Student: What is the target, and where does the antibody sit on it?

The target sequence is: VTLVIKAPNQKYDDQTINCFLDWTVEKLKSHLSKVYPSKPSAKDQRLVYSGKLLLDHLLLKDVLRKQDEYHMVHLVCASR

The starting antibody Fv is: VH: QVHLVQSGAEVKEPGSSVTVSCKASGGSLSKSGVSWVRQAPGQGLEWMGGINPSYDIITSAQRFQGRVTFTADESTTTVYMDLSSLRSDDTAVYYCARTVETVGSGLLQELSGYFDSWGQGTLVTVSS VL: EIVMTQSPATLSLSSGERATLSCRASRSINRLLAWYQQKPGQAPRLLIYDASKLATGFSARFAGSGSGTEFTLTISSLQSEDSAIYYCQQSVDFWDFTFGQGTKVEIK

The predicted pose of the binder on its target:
């Protein structure tokens, strides 16, 4: 499945990543800590999808809408 | 209990820029953001964008991208909106509003957003 | 972009009547809806959040309901101070908020 990772700031372009529906959100955050340009620590990441804050234990297949071709996920990191 | 106080009315020429300030008093904005909402005469409310320095959020509605800039001075608890390349249809009252985000209880954590405190508004008139 | 459509555009009622205002979303917004009251010459005031929770300073005469795409604001016994324009607002798109166009409530 394809995710578009959007930062709600003016610092980073959208990042397209491929992931698997059997990943947990925790696994996704770990992946983003390695591949997203700012390399944010998984602890500092908040992921927002379709009005919901994604909790670490959830599986992507249980949160992503299956009919969508692309999934927009907002990556919000605490400053400081 | 947070009070938002905006700068005064402005009259501007087409093609110029305006900066509207929004100062918080009676509380802190450290965890809440500020949105800007405008209202042309006789028209409805239009969200323009906003800022939350605590979470590195700076964003604008697509129709204003490239023309609007939001900044914050945390030492004075003041947020600024700069709108450039003004046109006559930018004549409006510009409001700042505290943007509250809350996480609901339940199995899936819904993230609500709403504006619980509003500035008094700043009339910006763009003459023709 | 999520389009919020309010109806009716204007609601003219007598004092003491029940007012019913509708707000519809172009796609599901769950319960992520707020209502605002705006009187002439004033800033909007938060009235309802999370579809049904009453903001501080408003009478229990105001009630919000709905989920998904259809929402209702009800004023159980309309009073003269309730004459205002009412706006709904969605927050399901992260920091991409939209308002309905408003419903004007006036007393005959």
């Amino acid at each position: 499945v394809t995710l578009v990772i959007k930062a709600p700031n003016q610092k980073y372009d959208d990042q397209t990543i491929n992931c698997f529906l059997d990943w947990t959100v925790e696994k996704l955050k770990s992946h983003l800590s390695k591949v997203y340009p700012s390399k944010p620590s998984a602890k500092d990441q908040r992921l927002v999808y379709s009005g919901k804050l994604l909790l670490d234990h959830l599986l992507l297949k249980d949160v992503l809408r299956k009919q969508d071709e692309y999934h927009m996920v907002h990556l919000v990191c605490a400053s400081r | 209990q947070v009070h938002l106080v905006q700068s005064g009315a402005e009259v501007k020429e087409p093609g110029s820029s305006v900066t509207v300030s929004c100062k918080a008093s009676g509380g802190s904005l450290s965890k809440s953001g500020v949105s800007w909402v405008r209202q042309a005469p006789g028209q409805g409310l239009e969200w323009m964008g906003g800022i939350n320095p605590s979470y590195d959020i700076i964003t604008s509605a697509q129709r204003f991208q490239g023309r609007v800039t939001f900044t914050a001075d945390e030492s004075t608890t003041t947020v600024y909106m700069d709108l450039s390349s003004l046109r006559s249809d930018d004549t409006a009252v510009y409001y700042c509003a505290r943007t509250v985000e809350t996480v609901g209880s339940g199995l899936l954590q819904e993230l609500s957003g709403y504006f619980d405190s509003w500035g008094q508004g700043t009339l910006v008139t763009v003459s023709s | 972009e999520i389009v919020m459509t309010q109806s009716p555009a204007t609601l003219s009622l007598s004092s003491g009547e029940r007012a019913t205002l509708s707000c519809r979303a172009s796609r599901s917004i769950n319960r992520l809806l707020a209502w605002y009251q705006q009187k002439p010459g004033q800033a909007p005031r938060l009235l309802i959040y999370d579809a049904s929770k009453l903001a501080t300073g408003f009478s229990a005469r105001f009630a919000g309901s709905g989920s998904g795409t259809e929402f209702t604001l009800t004023i159980s016994s309309l009073q003269s101070e309730d004459s205002a324009i009412y706006y709904c607002q969605q927050s399901v798109d992260f920091w991409d908020f939209t308002f309905g166009q408003g419903t004007k409530v006036e007393i005959k």

Tutor: It is the ubiquitin-like domain of homocysteine-responsive endoplasmic reticulum-resident ubiquitin-like domain member 2 protein, from Xenopus laevis. The site spans strand residues R46, V48, H74 and V76, bordered by loops that include P8 to K11, S50 to L55, A78 and S79. All structures and binding effects here are computed by a model, not measured. HC and LC mark the antibody's heavy and light chains, each numbered sequentially; residues with no chain label belong to the target.

Student: What does HC D56Y do? That CDR-H2 aspartate hydrogen-bonds to N9 and forms a salt bridge with K11.

Tutor: It is predicted to diminish binding, so the starting design remains the incumbent, our best so far. Tyrosine lies against A78 and S79 instead, which probably cannot repay the loss of both polar interactions.

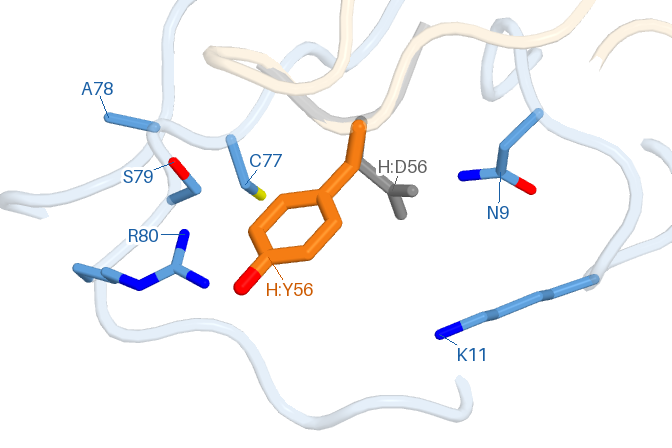
HC D56Y near N9, K11, A78 and S79, with the old side chain gray, the new one orange and target residues blue. Dashes in these pictures mark polar contacts in a single prediction; the description keeps to bonds found in a majority of the models.

Student: Next door, HC Y55 rests on V76 and A78. What about HC Y55F?

Tutor: The mutation is predicted to be tolerated, with no gain, and is not kept. Phenylalanine retains both contacts and also meets R46, suggesting that the hydroxyl is dispensable.

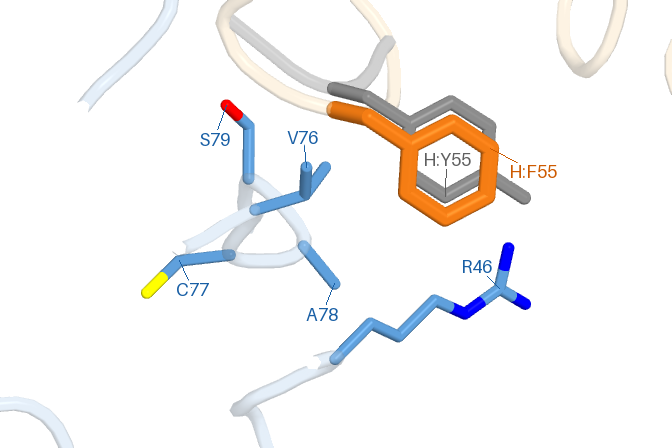
HC Y55F beside R46, V76 and A78.

Student: HC S54 shares a backbone hydrogen bond with S79. How does HC S54Q fare?

Tutor: Predicted binding hardly moves, and the incumbent stays. The bond survives, as main-chain bonds often do when a side chain changes, and nearby packing shifts a little.

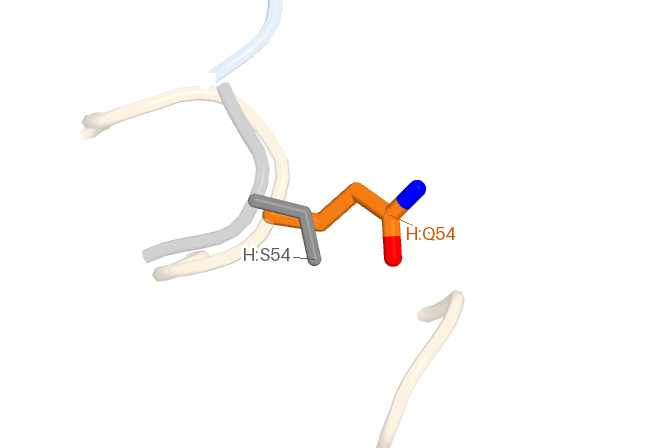
HC S54Q, with no target residue close enough to draw.

Student: Suppose HC Y55I comes with LC F94V. The tyrosine touches V76 and A78, and the CDR-L3 phenylalanine touches P8, V48, H74 and V76.

Tutor: This variant is expected to hurt. Isoleucine keeps only V76, valine keeps only V48 and H74, and HC I57 loses V76. Despite new contacts elsewhere, the smaller side chains probably cover the strands less well, though neither can be blamed alone.

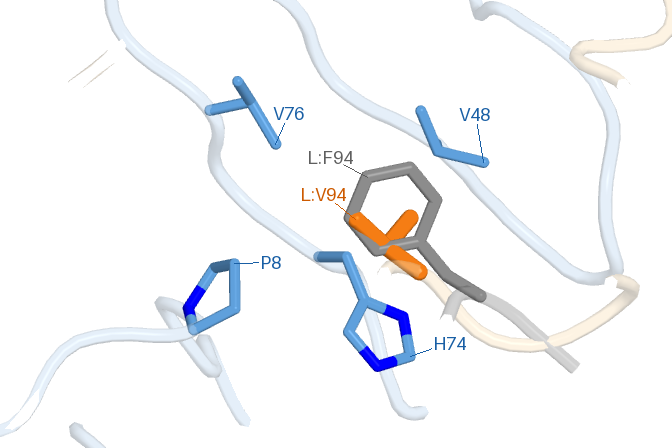
LC F94V with P8, V48, H74 and V76.

Student: And HC I58N, where the CDR-H2 backbone hydrogen-bonds to that of P8?

Tutor: It is predicted to boost binding and becomes the incumbent. The P8 bond persists, a backbone hydrogen bond to Q10 appears, and LC V92 now touches S50. Isoleucine had no steady packing contact with the target, so a polar residue may suit this loop edge better.

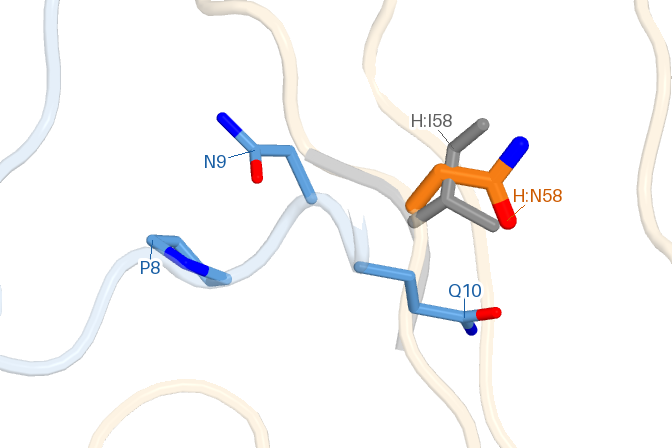
HC I58N alongside P8, N9 and Q10.

Student: What happens with LC F94W, at the ring contacting P8, V48, H74 and V76?

Tutor: It is predicted to destabilize the complex severely. The model no longer places the antibody with confidence, so there are no new contacts to interpret. Tryptophan may be too bulky for the space phenylalanine fills.

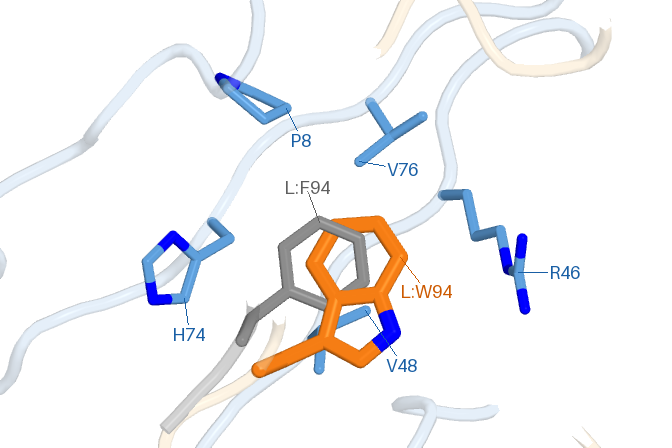
LC F94W among P8, R46, V48, H74 and V76.

Student: Also in CDR-L3, LC V92 touches S50 and makes a backbone hydrogen bond with G51. What does LC V92F bring?

Tutor: It is expected to enhance affinity, and it joins HC I58N in the incumbent. Phenylalanine lies against both S50 and G51, although the hydrogen bond goes. Glycine leaves the target's backbone accessible, and a flat ring plausibly covers it better than valine.

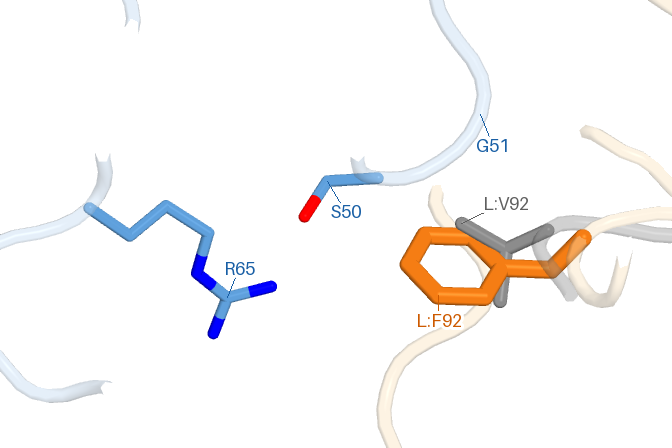
LC V92F near S50, G51 and R65.

Student: How about HC P53K with HC Y55F? The proline's backbone bonds to S79, while the tyrosine now hydrogen-bonds to R46 and contacts R46, V76 and A78.

Tutor: Together they are expected to neither help nor hurt, so neither is kept. Lysine preserves the backbone bond, and phenylalanine preserves the packing. The lost hydrogen bond to R46 seems to matter little.

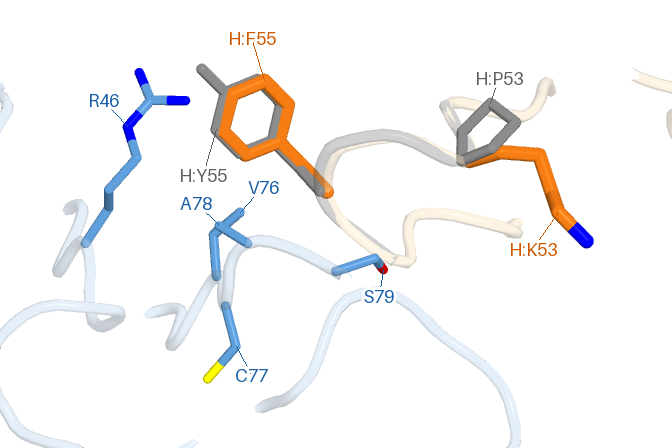
HC Y55F and HC P53K with R46, V76, A78 and S79.

Student: In CDR-H3, HC L108 leans on K52. What follows from HC L108H?

Tutor: Affinity is predicted to stay about level, leaving the incumbent in place. Histidine also leans on K52, so this contact apparently does not require leucine.

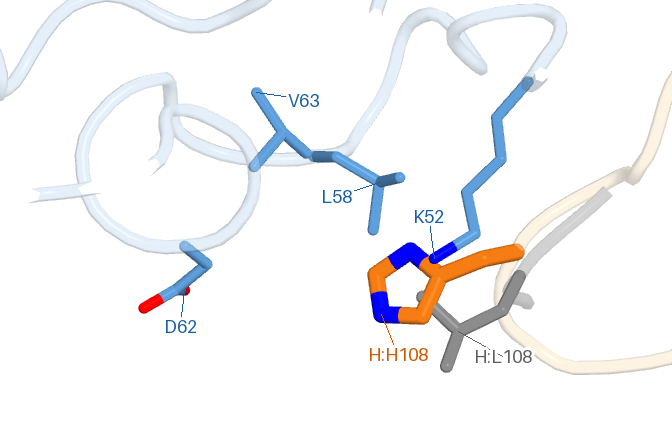
HC L108H near K52, L58 and D62.

Student: Its neighbour HC L107 only grazes L55, H57 and L58. What about HC L107E?

Tutor: That is predicted to be tolerated, without earning a place. Glutamate just brushes L58. With so little contact either way, the position probably faces enough solvent to accept a charge.

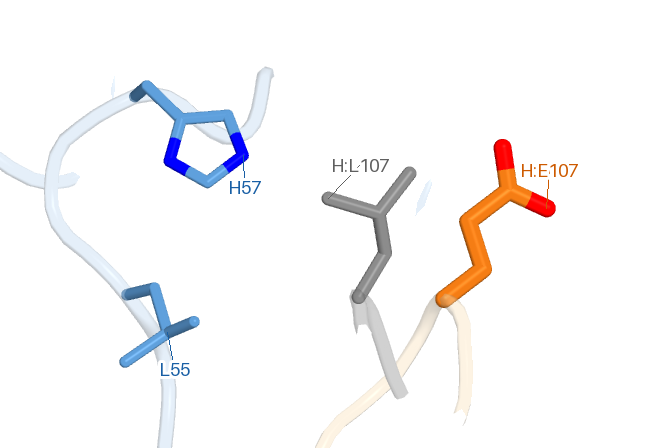
HC L107E beside L55 and H57.

Student: Take HC I57V together with LC L32F. The isoleucine sits against P8 and V76, and the CDR-L1 leucine against G51.

Tutor: The pair is predicted to be highly damaging. No reliable bound arrangement emerges, so contacts cannot explain it. Lost packing in CDR-H2 and crowding near G51 are both possible.

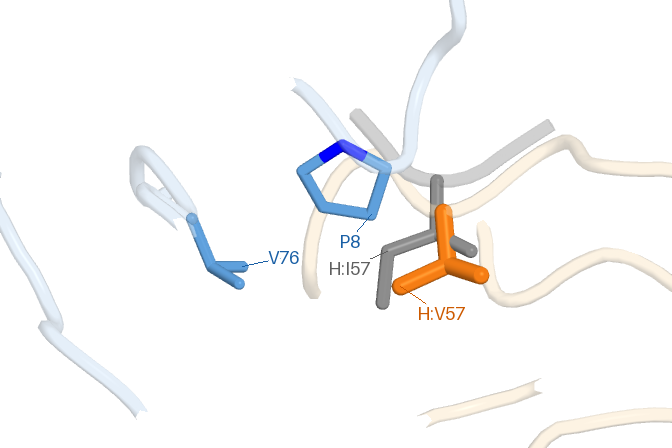
HC I57V, one of the paired mutations, with P8 and V76.

Student: What does HC I57V do alone, starting from those same P8 and V76 contacts?

Tutor: It is expected to reduce affinity, though less drastically, and is also dropped. Valine keeps P8 but loses V76, suggesting that isoleucine's extra carbon supplies useful reach. The comparison implies that LC L32F adds harm in the paired variant.

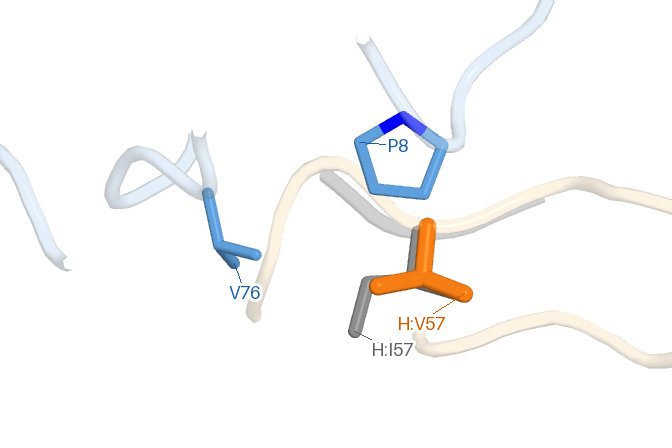
HC I57V next to P8 and V76.

Student: How does HC D56Y behave in the current incumbent? The aspartate touches and hydrogen-bonds to N9, and pairs with K11.

Tutor: Again it is expected to hurt. Tyrosine turns to C77, A78 and S79, giving up N9 and K11. The same result in two backgrounds supports a preference for a carboxylate beside the target's amide and positive charge.

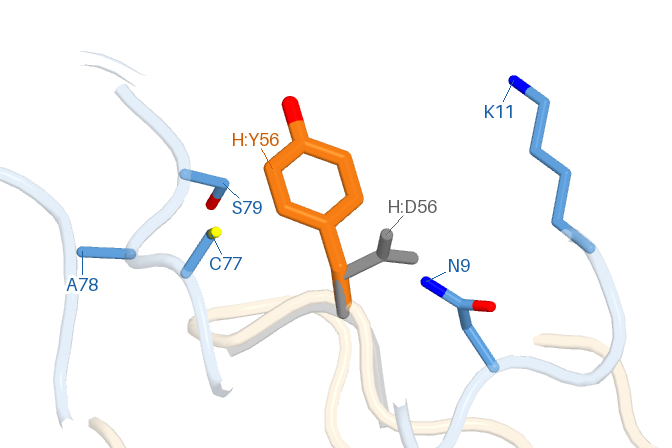
HC D56Y with N9, K11, C77, A78 and S79.

Student: Consider HC Y55N plus HC G106A. The tyrosine contacts R46, V76 and A78, with a hydrogen bond to R46, while the CDR-H3 glycine scarcely reaches L55.

Tutor: This variant is predicted to diminish binding. Asparagine retains only V76 and alanine still just skims L55, although HC T59 picks up Q10. Losing the ring is a plausible cause, but the two mutations are not separated.

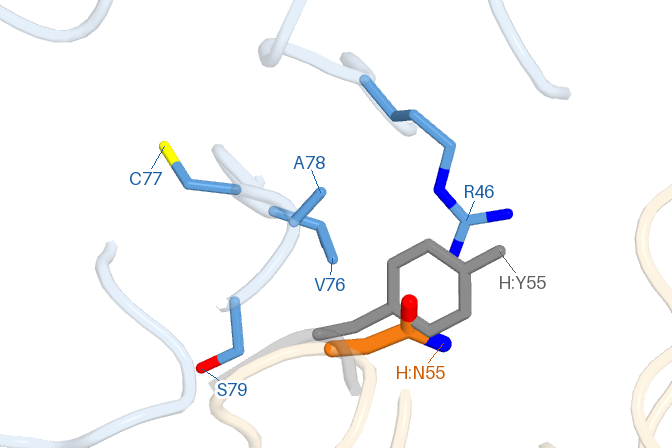
HC Y55N near R46, V76 and A78.

Student: LC F92 covers S50 and G51. What is the prediction for LC F92H?

Tutor: It is predicted to be roughly neutral, so phenylalanine stays. Histidine touches S50, hydrogen-bonds to its side chain and backbone, and restores the backbone bond with G51. Polar bonding seems to be an even trade for some of the packing.

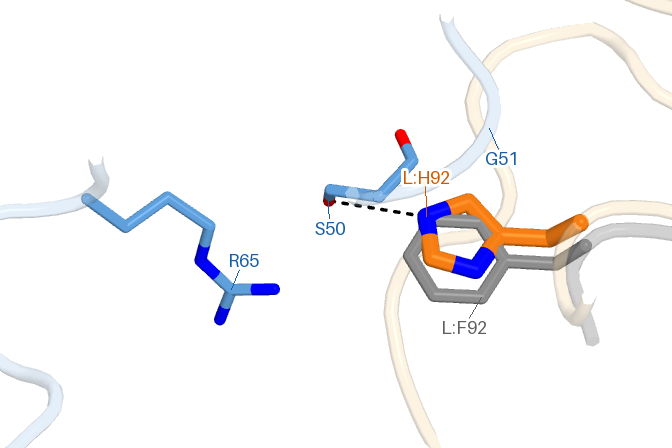
LC F92H beside S50, G51 and R65.

Student: What about HC Q109R with HC G113L, both in CDR-H3? The glutamine pairs with the backbone of L53 and touches L55; the glycine has no lasting target contact.

Tutor: They are predicted to stabilize the complex, and both enter the incumbent. Arginine keeps glutamine's contacts, and leucine makes no steady contact either. Elsewhere, HC E101 gains a salt bridge with R46, while LC F92 loses G51. The benefit may come indirectly from a shift in the loop, and neither mutation can take sole credit.

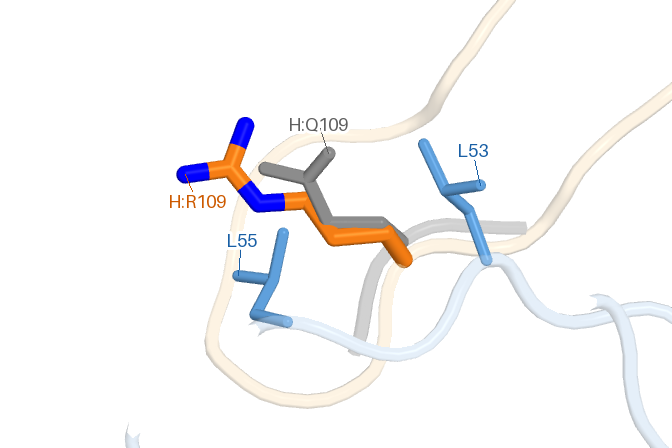
HC Q109R alongside L53 and L55.

Student: With HC Y55 resting on R46, V76 and A78, how does HC Y55L turn out?

Tutor: Little change in affinity is expected, and tyrosine stays. Leucine touches only V76, and HC I57 loses its own V76 contact. These losses do not explain the level result, but they warn against calling the ring essential or treating every lost contact as costly.

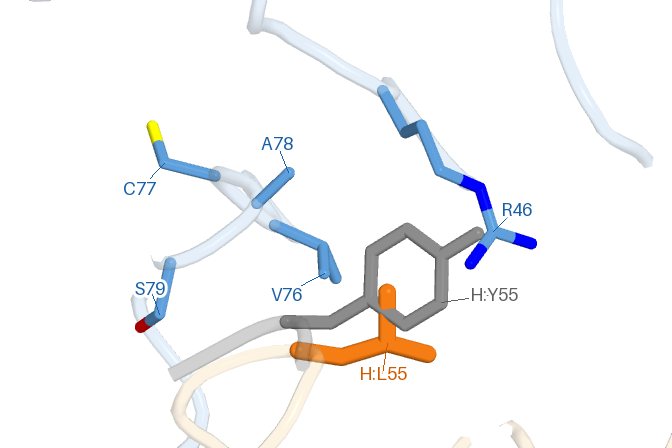
HC Y55L with R46, V76 and A78.

Student: And HC L108Y, replacing the leucine against K52?

Tutor: It is predicted to be tolerated but no better, so the incumbent stands. Tyrosine keeps K52, reaches L58 and hydrogen-bonds to the backbone of D62. Those additions may only offset the cost of displacing water and immobilizing the side chain.

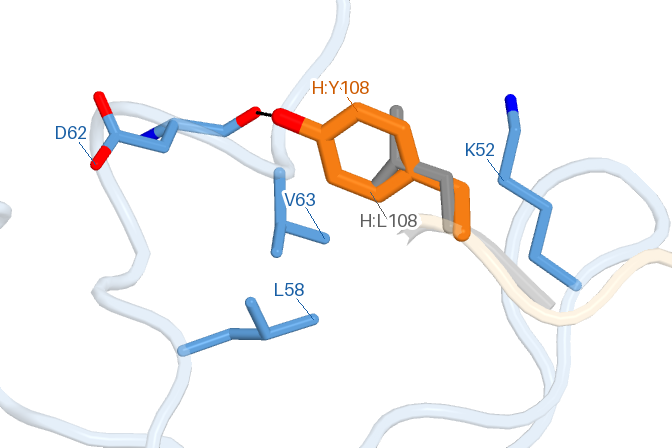
HC L108Y near K52, L58, D62 and V63.

Student: Which design comes out best overall?

Tutor: The one carrying HC I58N, HC Q109R, HC G113L and LC V92F. It is predicted to bind far better than the start, with a confidently modelled interface.

Its sequence is: VH: QVHLVQSGAEVKEPGSSVTVSCKASGGSLSKSGVSWVRQAPGQGLEWMGGINPSYDINTSAQRFQGRVTFTADESTTTVYMDLSSLRSDDTAVYYCARTVETVGSGLLRELSLYFDSWGQGTLVTVSS VL: EIVMTQSPATLSLSSGERATLSCRASRSINRLLAWYQQKPGQAPRLLIYDASKLATGFSARFAGSGSGTEFTLTISSLQSEDSAIYYCQQSFDFWDFTFGQGTKVEIK

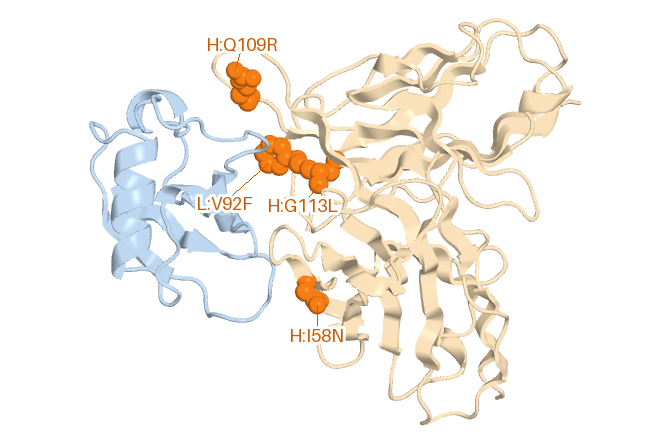
The whole final complex, with the target pale blue, the binder pale orange and side chains that differ from the start as orange spheres.

Student: So what does this target want from a binder?

Tutor: The predictions favor well-sized hydrophobic side chains over the strands and P8: LC F94 across P8, V48, H74 and V76, HC I57 on P8 and V76, and, though never varied, HC L111 on V48. At HC 55, tyrosine, phenylalanine and leucine all serve. Acidic residues meet the bordering positive charges, with HC D56 at K11 and HC E101 at R46.

Around this core, backbone hydrogen bonds hold P8, G51, L53 and S79. Asparagine is favored over isoleucine at HC 58, although its Q10 bond is absent from the final model. At LC 92, a phenylalanine or histidine ring suits S50. HC R109 and HC L113 are supported only as a pair, while HC 54, HC 107 and HC 108 accept the replacements tried without gain.

The predictions argue against trading HC D56 for tyrosine, shortening HC I57, especially alongside LC L32F, or enlarging LC F94 to tryptophan. They also disfavor HC Y55I with LC F94V, and HC Y55N with HC G106A. Matching size and charge at the core appears to count for more than adding contacts at the rim.